The surface this antibody Fv covers on the lipoic acid-binding regulatory protein from Syntrophus comprises one face of a helix, a neighbouring stretch of beta sheet and the loop joining helix to strand. It mixes hydrophobic side chains with charges of both signs.

Target sequence: MNDRMFVHPLYAKPNVEYPCRWIYKVIGIDREQILLAIEEVMQQRPCEIRYSRSSAKGKYHSFSLEMTLHSDDQRLSIYEALMRHPAVRIVL

Starting antibody: VH: QVQLVQSGAEVKKPGSSVKVSCKASGGYLALNYVSWVRQAPGQGLEWMGRIYILRDTTNYAQKFQGRVTITADKSTSTAYMELSSLRSEDTAVYYCARIYRTDTSSGSHTNMDVWGQGTAVTVSS VL: DIQMTQSPSSLSASVGDRVTITCRASQSISKDLSWYQQKPGKAPKLLIYAADELQSGVPSRFSGSGSGTDFTLTITSLQPEDFATYYCQQDSSLPWTFGQGTKVEIK

Structure prediction before any mutation:
């Protein structure tokens, strides 16, 4: 049984072989503000973006952000940067 | 799998303007530049200008400065090129192309990796 | 503006031949050079970027080399579908400029 909190990265994500293609779903209210958030986080890194959908009532917008990841640290760093951006409500 | 679909062929009189559209499907171009490149019959390729869609930042080749206007609609992922004061020498196929940035061991590089099908514009009296 | 000069302007070759096309920039462009293939009535297709990087989906018989002012596109075993016009293009400084093209014809 792993110690889950303090010894080492026992809480690491499933074993992912890098480099790999990864897709984040980035969800927020203002379409343009989400795109500005992605621009800020990506810092001109290569990526592909798709508009996934709006909610049934049009309140939320979802973008797929696809990129090549090179490490767990990069994967988590980008996730956290997206989650902390004021324009972003949910990252999946 | 981004594809660029351009508006249809046009026949124009000298002195008029033409506006060509370039719509992305299968992707969203807000974080890309889109270039416009033309090719007169039997001639080579000539770069006209580009737009960074998210910020509306444009650059024009000096030859076209003052006659070309490149715009975009972020919400529809569509770029537009308008060329005014048309002359017979402007008869050409007009292409849009996505500019993509790739990191390599030698640094960051750009390329025109996806092209629209082209729009034939004929200027005749 | 950076002038891009291709050589030769045209060439005739047979299937299976090794074909070499050169491109010279009027000033150093480092490795900021791309090669495109164009067939009649079609849009250009990217083959090589960054002087020597093969675009995804392009056959390995295509290769690029060079840095600075002198660049080469090589096709090591010409195929029937390779008869086309080839363009180099620099992306080192605006305005972006193309070579005048090299037409590769069947012998």
């Amino acid at each position: 049984m792993n110690d889950r909190m303090f010894v080492h990265p026992l809480y690491a994500k499933p074993n992912v072989e890098y480099p790999c293609r990864w897709i984040y779903k980035v969800i927020g209210i203002d379409r343009e503000q989400i795109l500005l958030a992605i621009e800020e986080v990506m810092q001109q890194r290569p990526c592909e973006i798709r508009y996934s959908r709006s909610s049934a009532k049009g309140k939320y917008h979802s973008f797929s952000l696809e990129m090549t990841l090179h490490s767990d640290d990069q994967r988590l760093s980008i996730y956290e940067a997206l989650m902390r951006h004021p324009a972003v409500r949910i990252v999946l | 799998q981004v594809q660029l679909v351009q508006s249809g062929a046009e026949v124009k009189k000298p002195g008029s303007s033409v506006k060509v559209s370039c719509k992305a499907s299968g992707g969203y171009l807000a974080l890309n530049y889109v270039s416009w490149v033309r090719q007169a019959p039997g001639q080579g390729l000539e770069w006209m200008g580009r737009i960074y869609i998210l910020r509306d930042t444009t650059n024009y080749a000096q030859k076209f400065q003052g006659r070309v206007t490149i715009t975009a609609d972020k919400s529809t992922s569509t770029a537009y090129m308008e060329l005014s004061s048309l002359r017979s020498e402007d008869t050409a196929v007009y292409y849009c192309a996505r500019i993509y940035r790739t990191d390599t061991s030698s640094g960051s590089h750009t390329n025109m990796d996806v092209w629209g099908q082209g729009t034939a514009v004929t200027v005749s009296s | 503006d950076i002038q891009m000069t291709q050589s030769p302007s045209s060439l005739s070759a047979s299937v299976g031949d090794r074909v070499t096309i050169t491109c010279r920039a009027s000033q150093s462009i480092s490795k900021d050079l791309s090669w495109y293939q164009q067939k009649p009535g079609k849009a250009p297709k990217l083959l090589i970027y960054a002087a020597d990087e093969l675009q995804s989906g392009v056959p390995s018989r295509f290769s690029g080399s060079g840095s600075g002012t002198d660049f080469t596109l090589t096709i090591t075993s010409l195929q029937p579908e390779d008869f086309a016009t080839y363009y180099c293009q620099q992306d080192s400084s605006l305005p972006w400029t193309f070579g005048q093209g090299t037409k590769v014809e069947i012998k």

All structures and outcomes here are computed predictions, untested by experiment. HC and LC mark the antibody's heavy and light chains, each numbered sequentially, and residues without either prefix belong to the target. Each variant is compared with the parent sequence, the best design up to that point.

Q: What is the verdict on HC G27L/Y28F/L31F: tighter, looser or the same?

A: Predicted to be far looser, with no reliable binding pose. In the parent's CDR-H1, HC Tyr28 lies against Leu35, Ile49, Tyr51 and Phe63, while HC Leu31 meets Ile38, Glu39 and Ile49. Added bulk may crowd this loop, but no single replacement can be blamed.

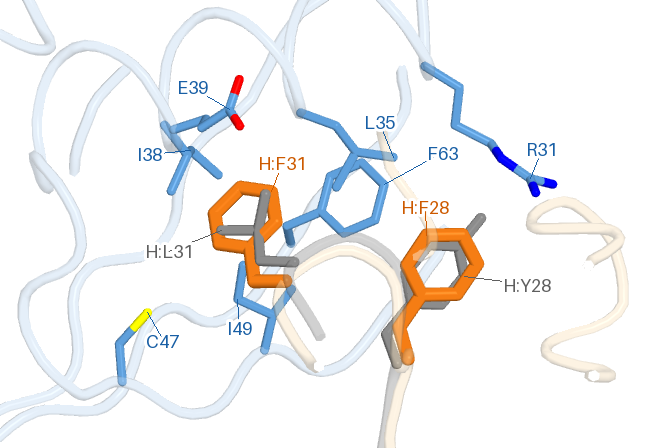
HC Y28F/L31F near Leu35, Ile38 and Ile49, with old side chains gray, new ones orange and target residues blue. Each close-up shows one of several predicted models, with close polar atoms joined by dashes; the text counts only contacts that most of the models share.

Q: Would swapping the parent sequence for HC D103E improve our hit?

A: No, it is predicted to be a lateral move. Either acid rests against Pro46 from CDR-H3, and the longer one finds no new partner.

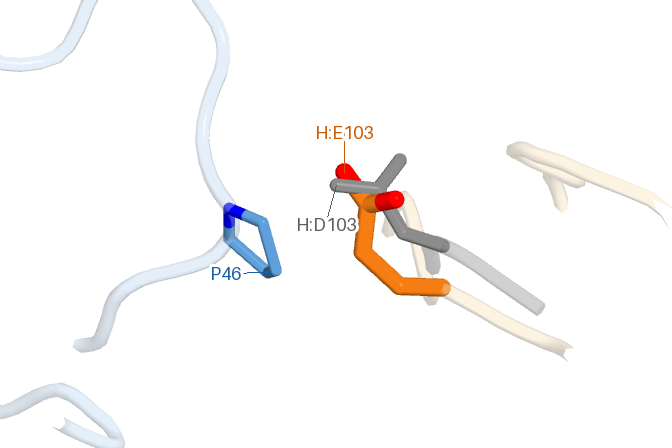
HC D103E beside Pro46.

Q: What happens to binding if we go with HC Y28D?

A: It is predicted to improve. Aspartate gives up the ring's contacts with Leu35, Tyr51 and Phe63, but still touches Ile49, keeps the backbone hydrogen bond to it and gains a salt bridge with Arg31. That charge pair seems worth more than the hydrophobic contact. This becomes the parent sequence.

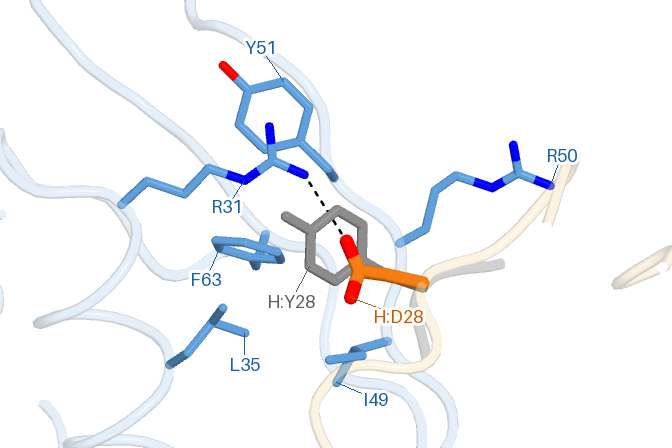
HC Y28D among Arg31, Leu35, Ile49, Tyr51 and Phe63.

Q: Does HC Y100W improve complementarity at the interface?

A: No, modelled binding is about the same. Tyrosine touches Pro46, and the larger tryptophan also reaches Cys47 and Glu48, yet the wider coverage brings no clear gain. The parent stays.

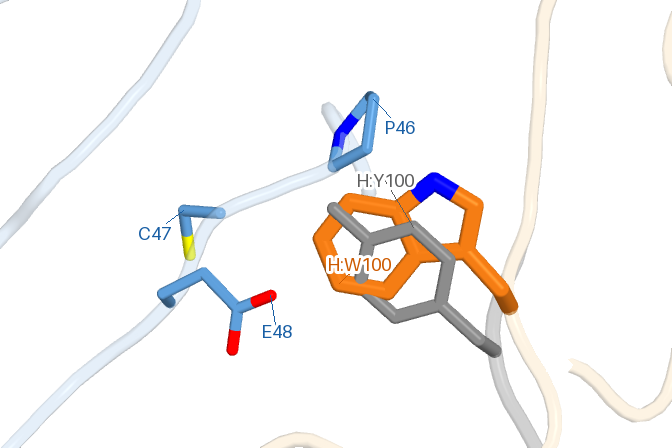
HC Y100W alongside Pro46, Cys47 and Glu48.

Q: What is your best estimate for HC D56E/Y100W with LC W96Y: stronger, weaker or preserved binding?

A: Stronger, by this prediction, and all three carry forward. HC Trp100 again spans Pro46 to Glu48, but it was neutral alone. Neither HC position 56 nor LC position 96 steadily touches the target, before or after, so the contacts do not explain the gain.

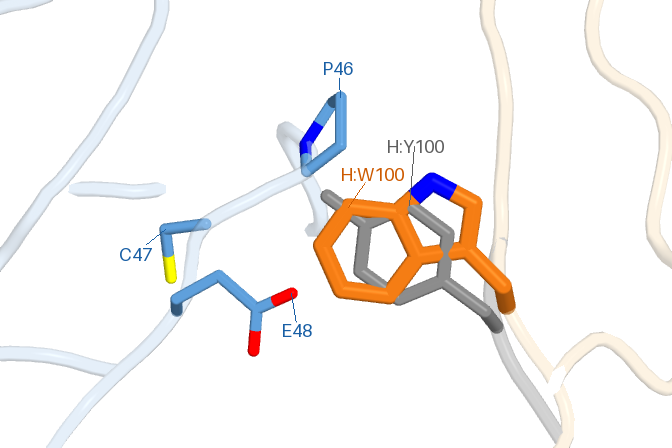
HC Y100W against Pro46, Cys47 and Glu48.

Q: Is HC T102S/D103E/N111H tighter, looser or the same?

A: The same, as modelled, so the parent stays. HC Glu103 settles against Pro46, which the aspartate now only grazes, while HC Arg101 loses its hydrogen bond to the Gln44 backbone. These changes may offset each other. The other two positions make no lasting target contact.

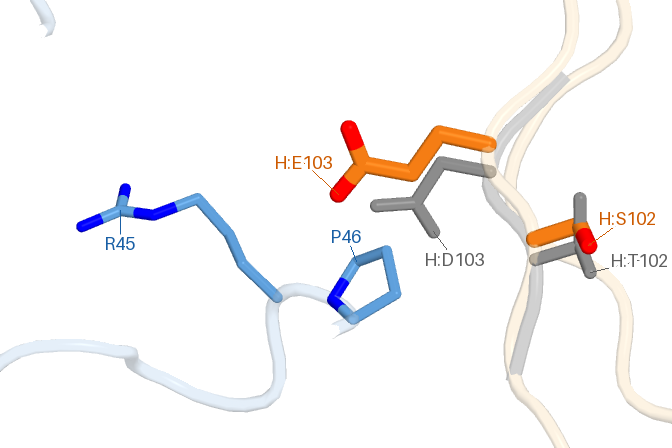
HC T102S/D103E near Arg45 and Pro46.

Q: Would HC D28H/L54G/R98H make a better hit than the parent sequence?

A: No, the prediction is a large setback, without a dependable pose. The replacements remove the partners for salt bridges to Arg31 and Glu48, along with the CDR-H2 leucine that covers Leu35, Leu36 and Glu39. Any of these losses could matter.

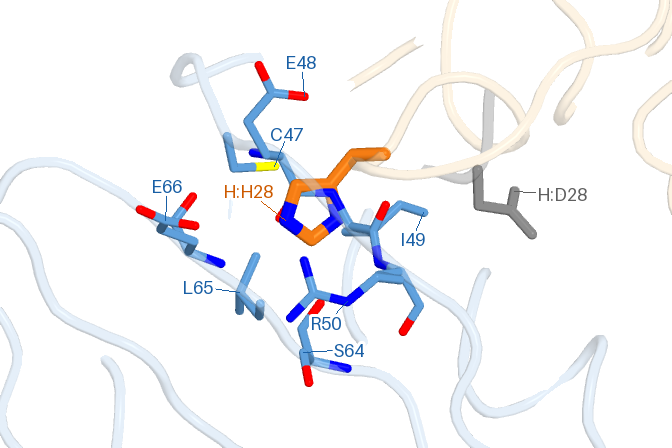
HC D28H near Glu48, Ile49 and Arg50, with the variant laid onto the parent's pose.

Q: How does binding respond to HC G26Q/D28F/Y52N?

A: It is expected to get much weaker, and the antibody has no settled placement. Phenylalanine cannot pair with Arg31, and asparagine is probably too short to reproduce the hydrogen bond from HC Tyr52 to Glu39. HC Gly26 only brushes Arg50 in the parent.

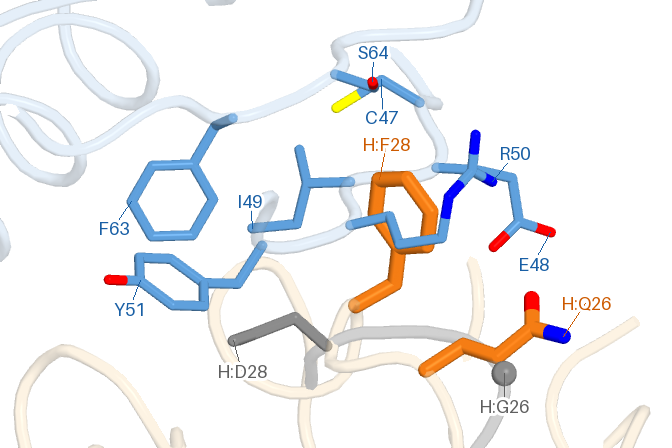
HC G26Q/D28F near Ile49, Arg50 and Tyr51, superposed on the parent's pose.

Q: Does HC D28E/L54R/D103N give a better fit to the target?

A: No, predicted binding worsens greatly, leaving the pose uncertain. Glutamate keeps the charge that pairs with Arg31 but lengthens its reach, and arginine brings charge to where HC Leu54 meets two target leucines. HC Asp103 has little contact to lose. With all three changed, glutamate's own effect is unknown.

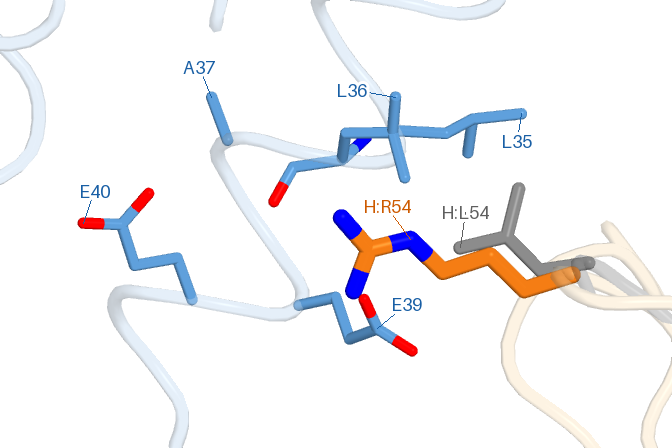
HC L54R near Leu35, Leu36 and Glu39, placed using the parent's pose.

Q: Would you estimate that HC D28V/R55Y/R101T strengthens, weakens or preserves binding?

A: Weakens it sharply, by this prediction, and no trustworthy pose emerges. In the parent, HC Asp28 pairs with Arg31, HC Arg55 pairs with Glu39, and HC Arg101 hydrogen-bonds to Gln44. Removing all three charges plausibly leaves too little to orient the antibody.

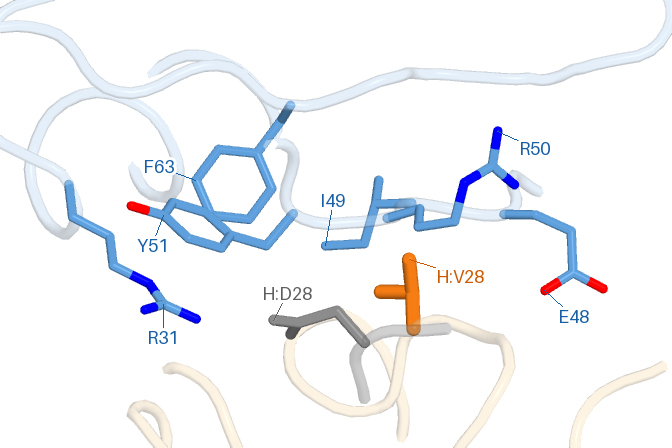
HC D28V near Arg31, Ile49 and Tyr51, overlaid on the parent's pose.

Q: What is the call on HC D28Y/T57I/W100Y: tighter, looser or unchanged?

A: Far looser in the prediction. HC Tyr28 regains its hydrophobic neighbours and touches Arg50, but the Arg31 salt bridge goes. HC Tyr100 reaches only Pro46, and HC Arg101 loses its bond to the Gln44 backbone. HC position 57 has no steady contact either way.

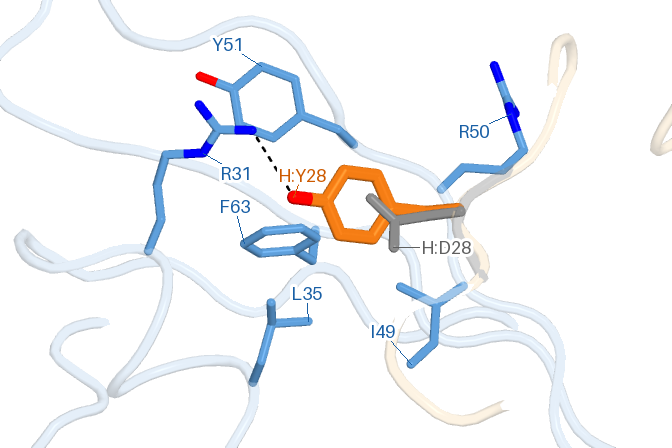
HC D28Y among Arg31, Leu35, Ile49, Arg50, Tyr51 and Phe63.

Q: Would trading the parent sequence for HC D28Y alone be an improvement?

A: No, it is a predicted setback, though smaller than with the triple replacement. The Ile49 backbone bond persists with either residue, so this again suggests that pairing with Arg31 outweighs covering Leu35, Tyr51 and Phe63.

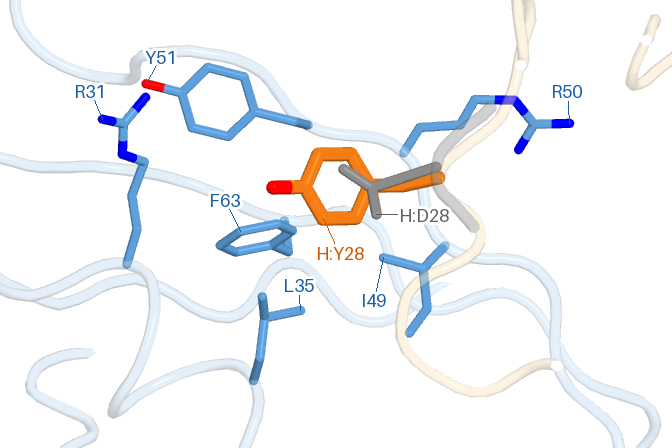
HC D28Y near Arg31, Leu35, Tyr51 and Phe63.

Q: What happens with HC G26A/Y52D/R55Y?

A: Computed binding gets much weaker, with no credible pose. Beyond the small addition near Arg50, Glu39 loses both its hydrogen-bond donor and its salt-bridge partner. The incoming aspartate could also repel it.

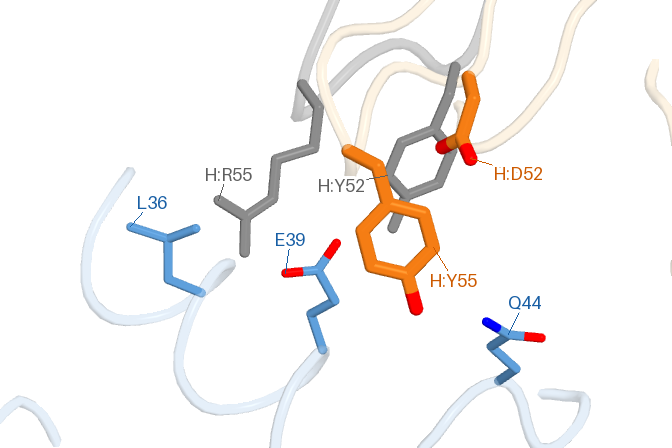
HC Y52D/R55Y near Leu36, Glu39 and Gln44, laid onto the parent's pose.

Q: Does HC T102S/D103E with LC D91S improve complementarity?

A: Yes, predicted binding improves, and this becomes the parent sequence. HC Glu103 sits more fully against Pro46, while neither serine has a steady target contact. The same HC pair was neutral alongside HC N111H, so LC D91S may help indirectly, but it is never tested alone.

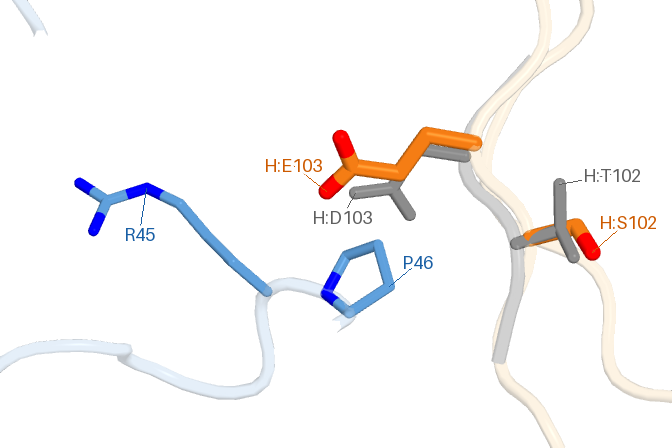
HC T102S/D103E beside Arg45 and Pro46.

Q: By your estimate, does HC Y52F/L54Y/R98S strengthen, weaken or preserve binding?

A: It is predicted to weaken it greatly, and the pose becomes unreliable. The hydroxyl that bonds to Glu39 disappears, a bulkier ring replaces the leucine against the helix, and serine cannot form a salt bridge with Glu48.

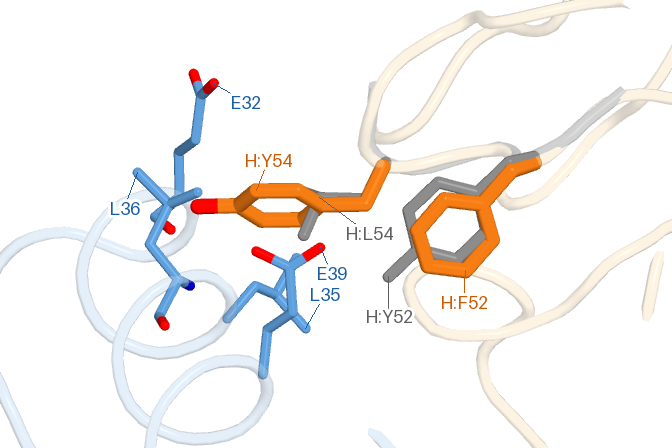
HC Y52F/L54Y near Glu32, Leu35, Leu36 and Glu39, superposed on the parent's pose.

Q: Does HC D28Y/W100Y/E103D come out tighter, looser or the same?

A: Much looser, as modelled. These reversions give up the Arg31 salt bridge and the tryptophan's contacts with Cys47 and Glu48, although HC Asp103 still touches Pro46. HC Asp113 also ends up close to Glu48, where like charges may repel.

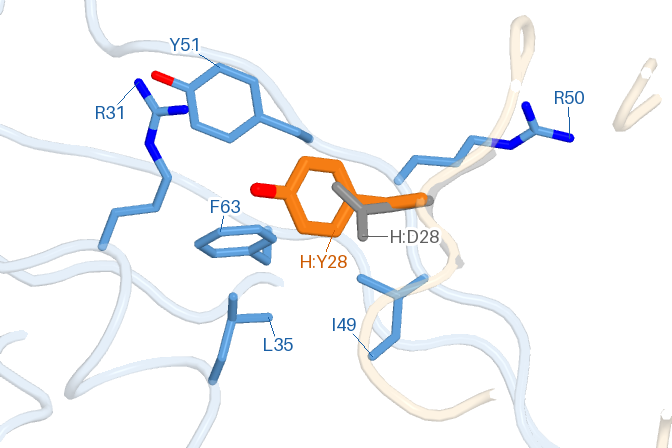
HC D28Y near Arg31, Ile49, Arg50 and Tyr51.

Q: Would switching to HC Y52F improve our hit?

A: No, it is a large predicted setback. The ring still lies against Glu39, but without its hydroxyl the hydrogen bond is gone. This single replacement suggests that the carboxylate needs a donor here, which may also partly explain the earlier variants that replaced HC Tyr52.

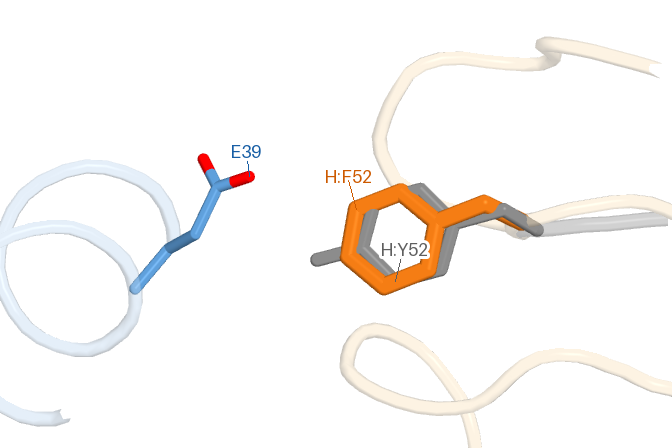
HC Y52F beside Glu39.

The best design overall carries HC Y28D/D56E/Y100W/T102S/D103E and LC D91S/W96Y. It is predicted to bind far better than the starting antibody, through a confidently modelled interface.

Final antibody: VH: QVQLVQSGAEVKKPGSSVKVSCKASGGDLALNYVSWVRQAPGQGLEWMGRIYILRETTNYAQKFQGRVTITADKSTSTAYMELSSLRSEDTAVYYCARIWRSETSSGSHTNMDVWGQGTAVTVSS VL: DIQMTQSPSSLSASVGDRVTITCRASQSISKDLSWYQQKPGKAPKLLIYAADELQSGVPSRFSGSGSGTDFTLTITSLQPEDFATYYCQQSSSLPYTFGQGTKVEIK

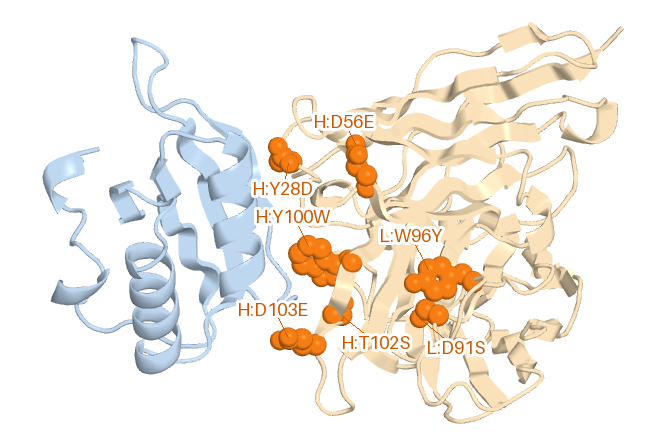
The final complex, with the target pale blue, the antibody pale orange and side chains that differ from the start as orange spheres.

The predictions favor well-placed polar partners around a modest hydrophobic patch. The clearest preferences are aspartate at HC position 28, pairing with Arg31 while its backbone bonds to Ile49, and tyrosine at HC position 52, donating a hydrogen bond to Glu39.

Other contacts look worth keeping, though none is tested in isolation. HC Arg55, Arg98 and the framework's HC Lys74 pair with Glu39, Glu48 and Glu32, respectively, and HC Arg101 bonds to Gln44. HC Ala30, Leu31 and Leu54 supply compact aliphatic contact with the helix. The loop around Pro46 appears more tolerant, taking either tyrosine or tryptophan at HC position 100 and either acid at HC position 103.

The predictions argue against trading the Arg31 salt bridge for aromatic bulk, stripping Glu39 of its polar partners, or replacing several of the main contact residues at once.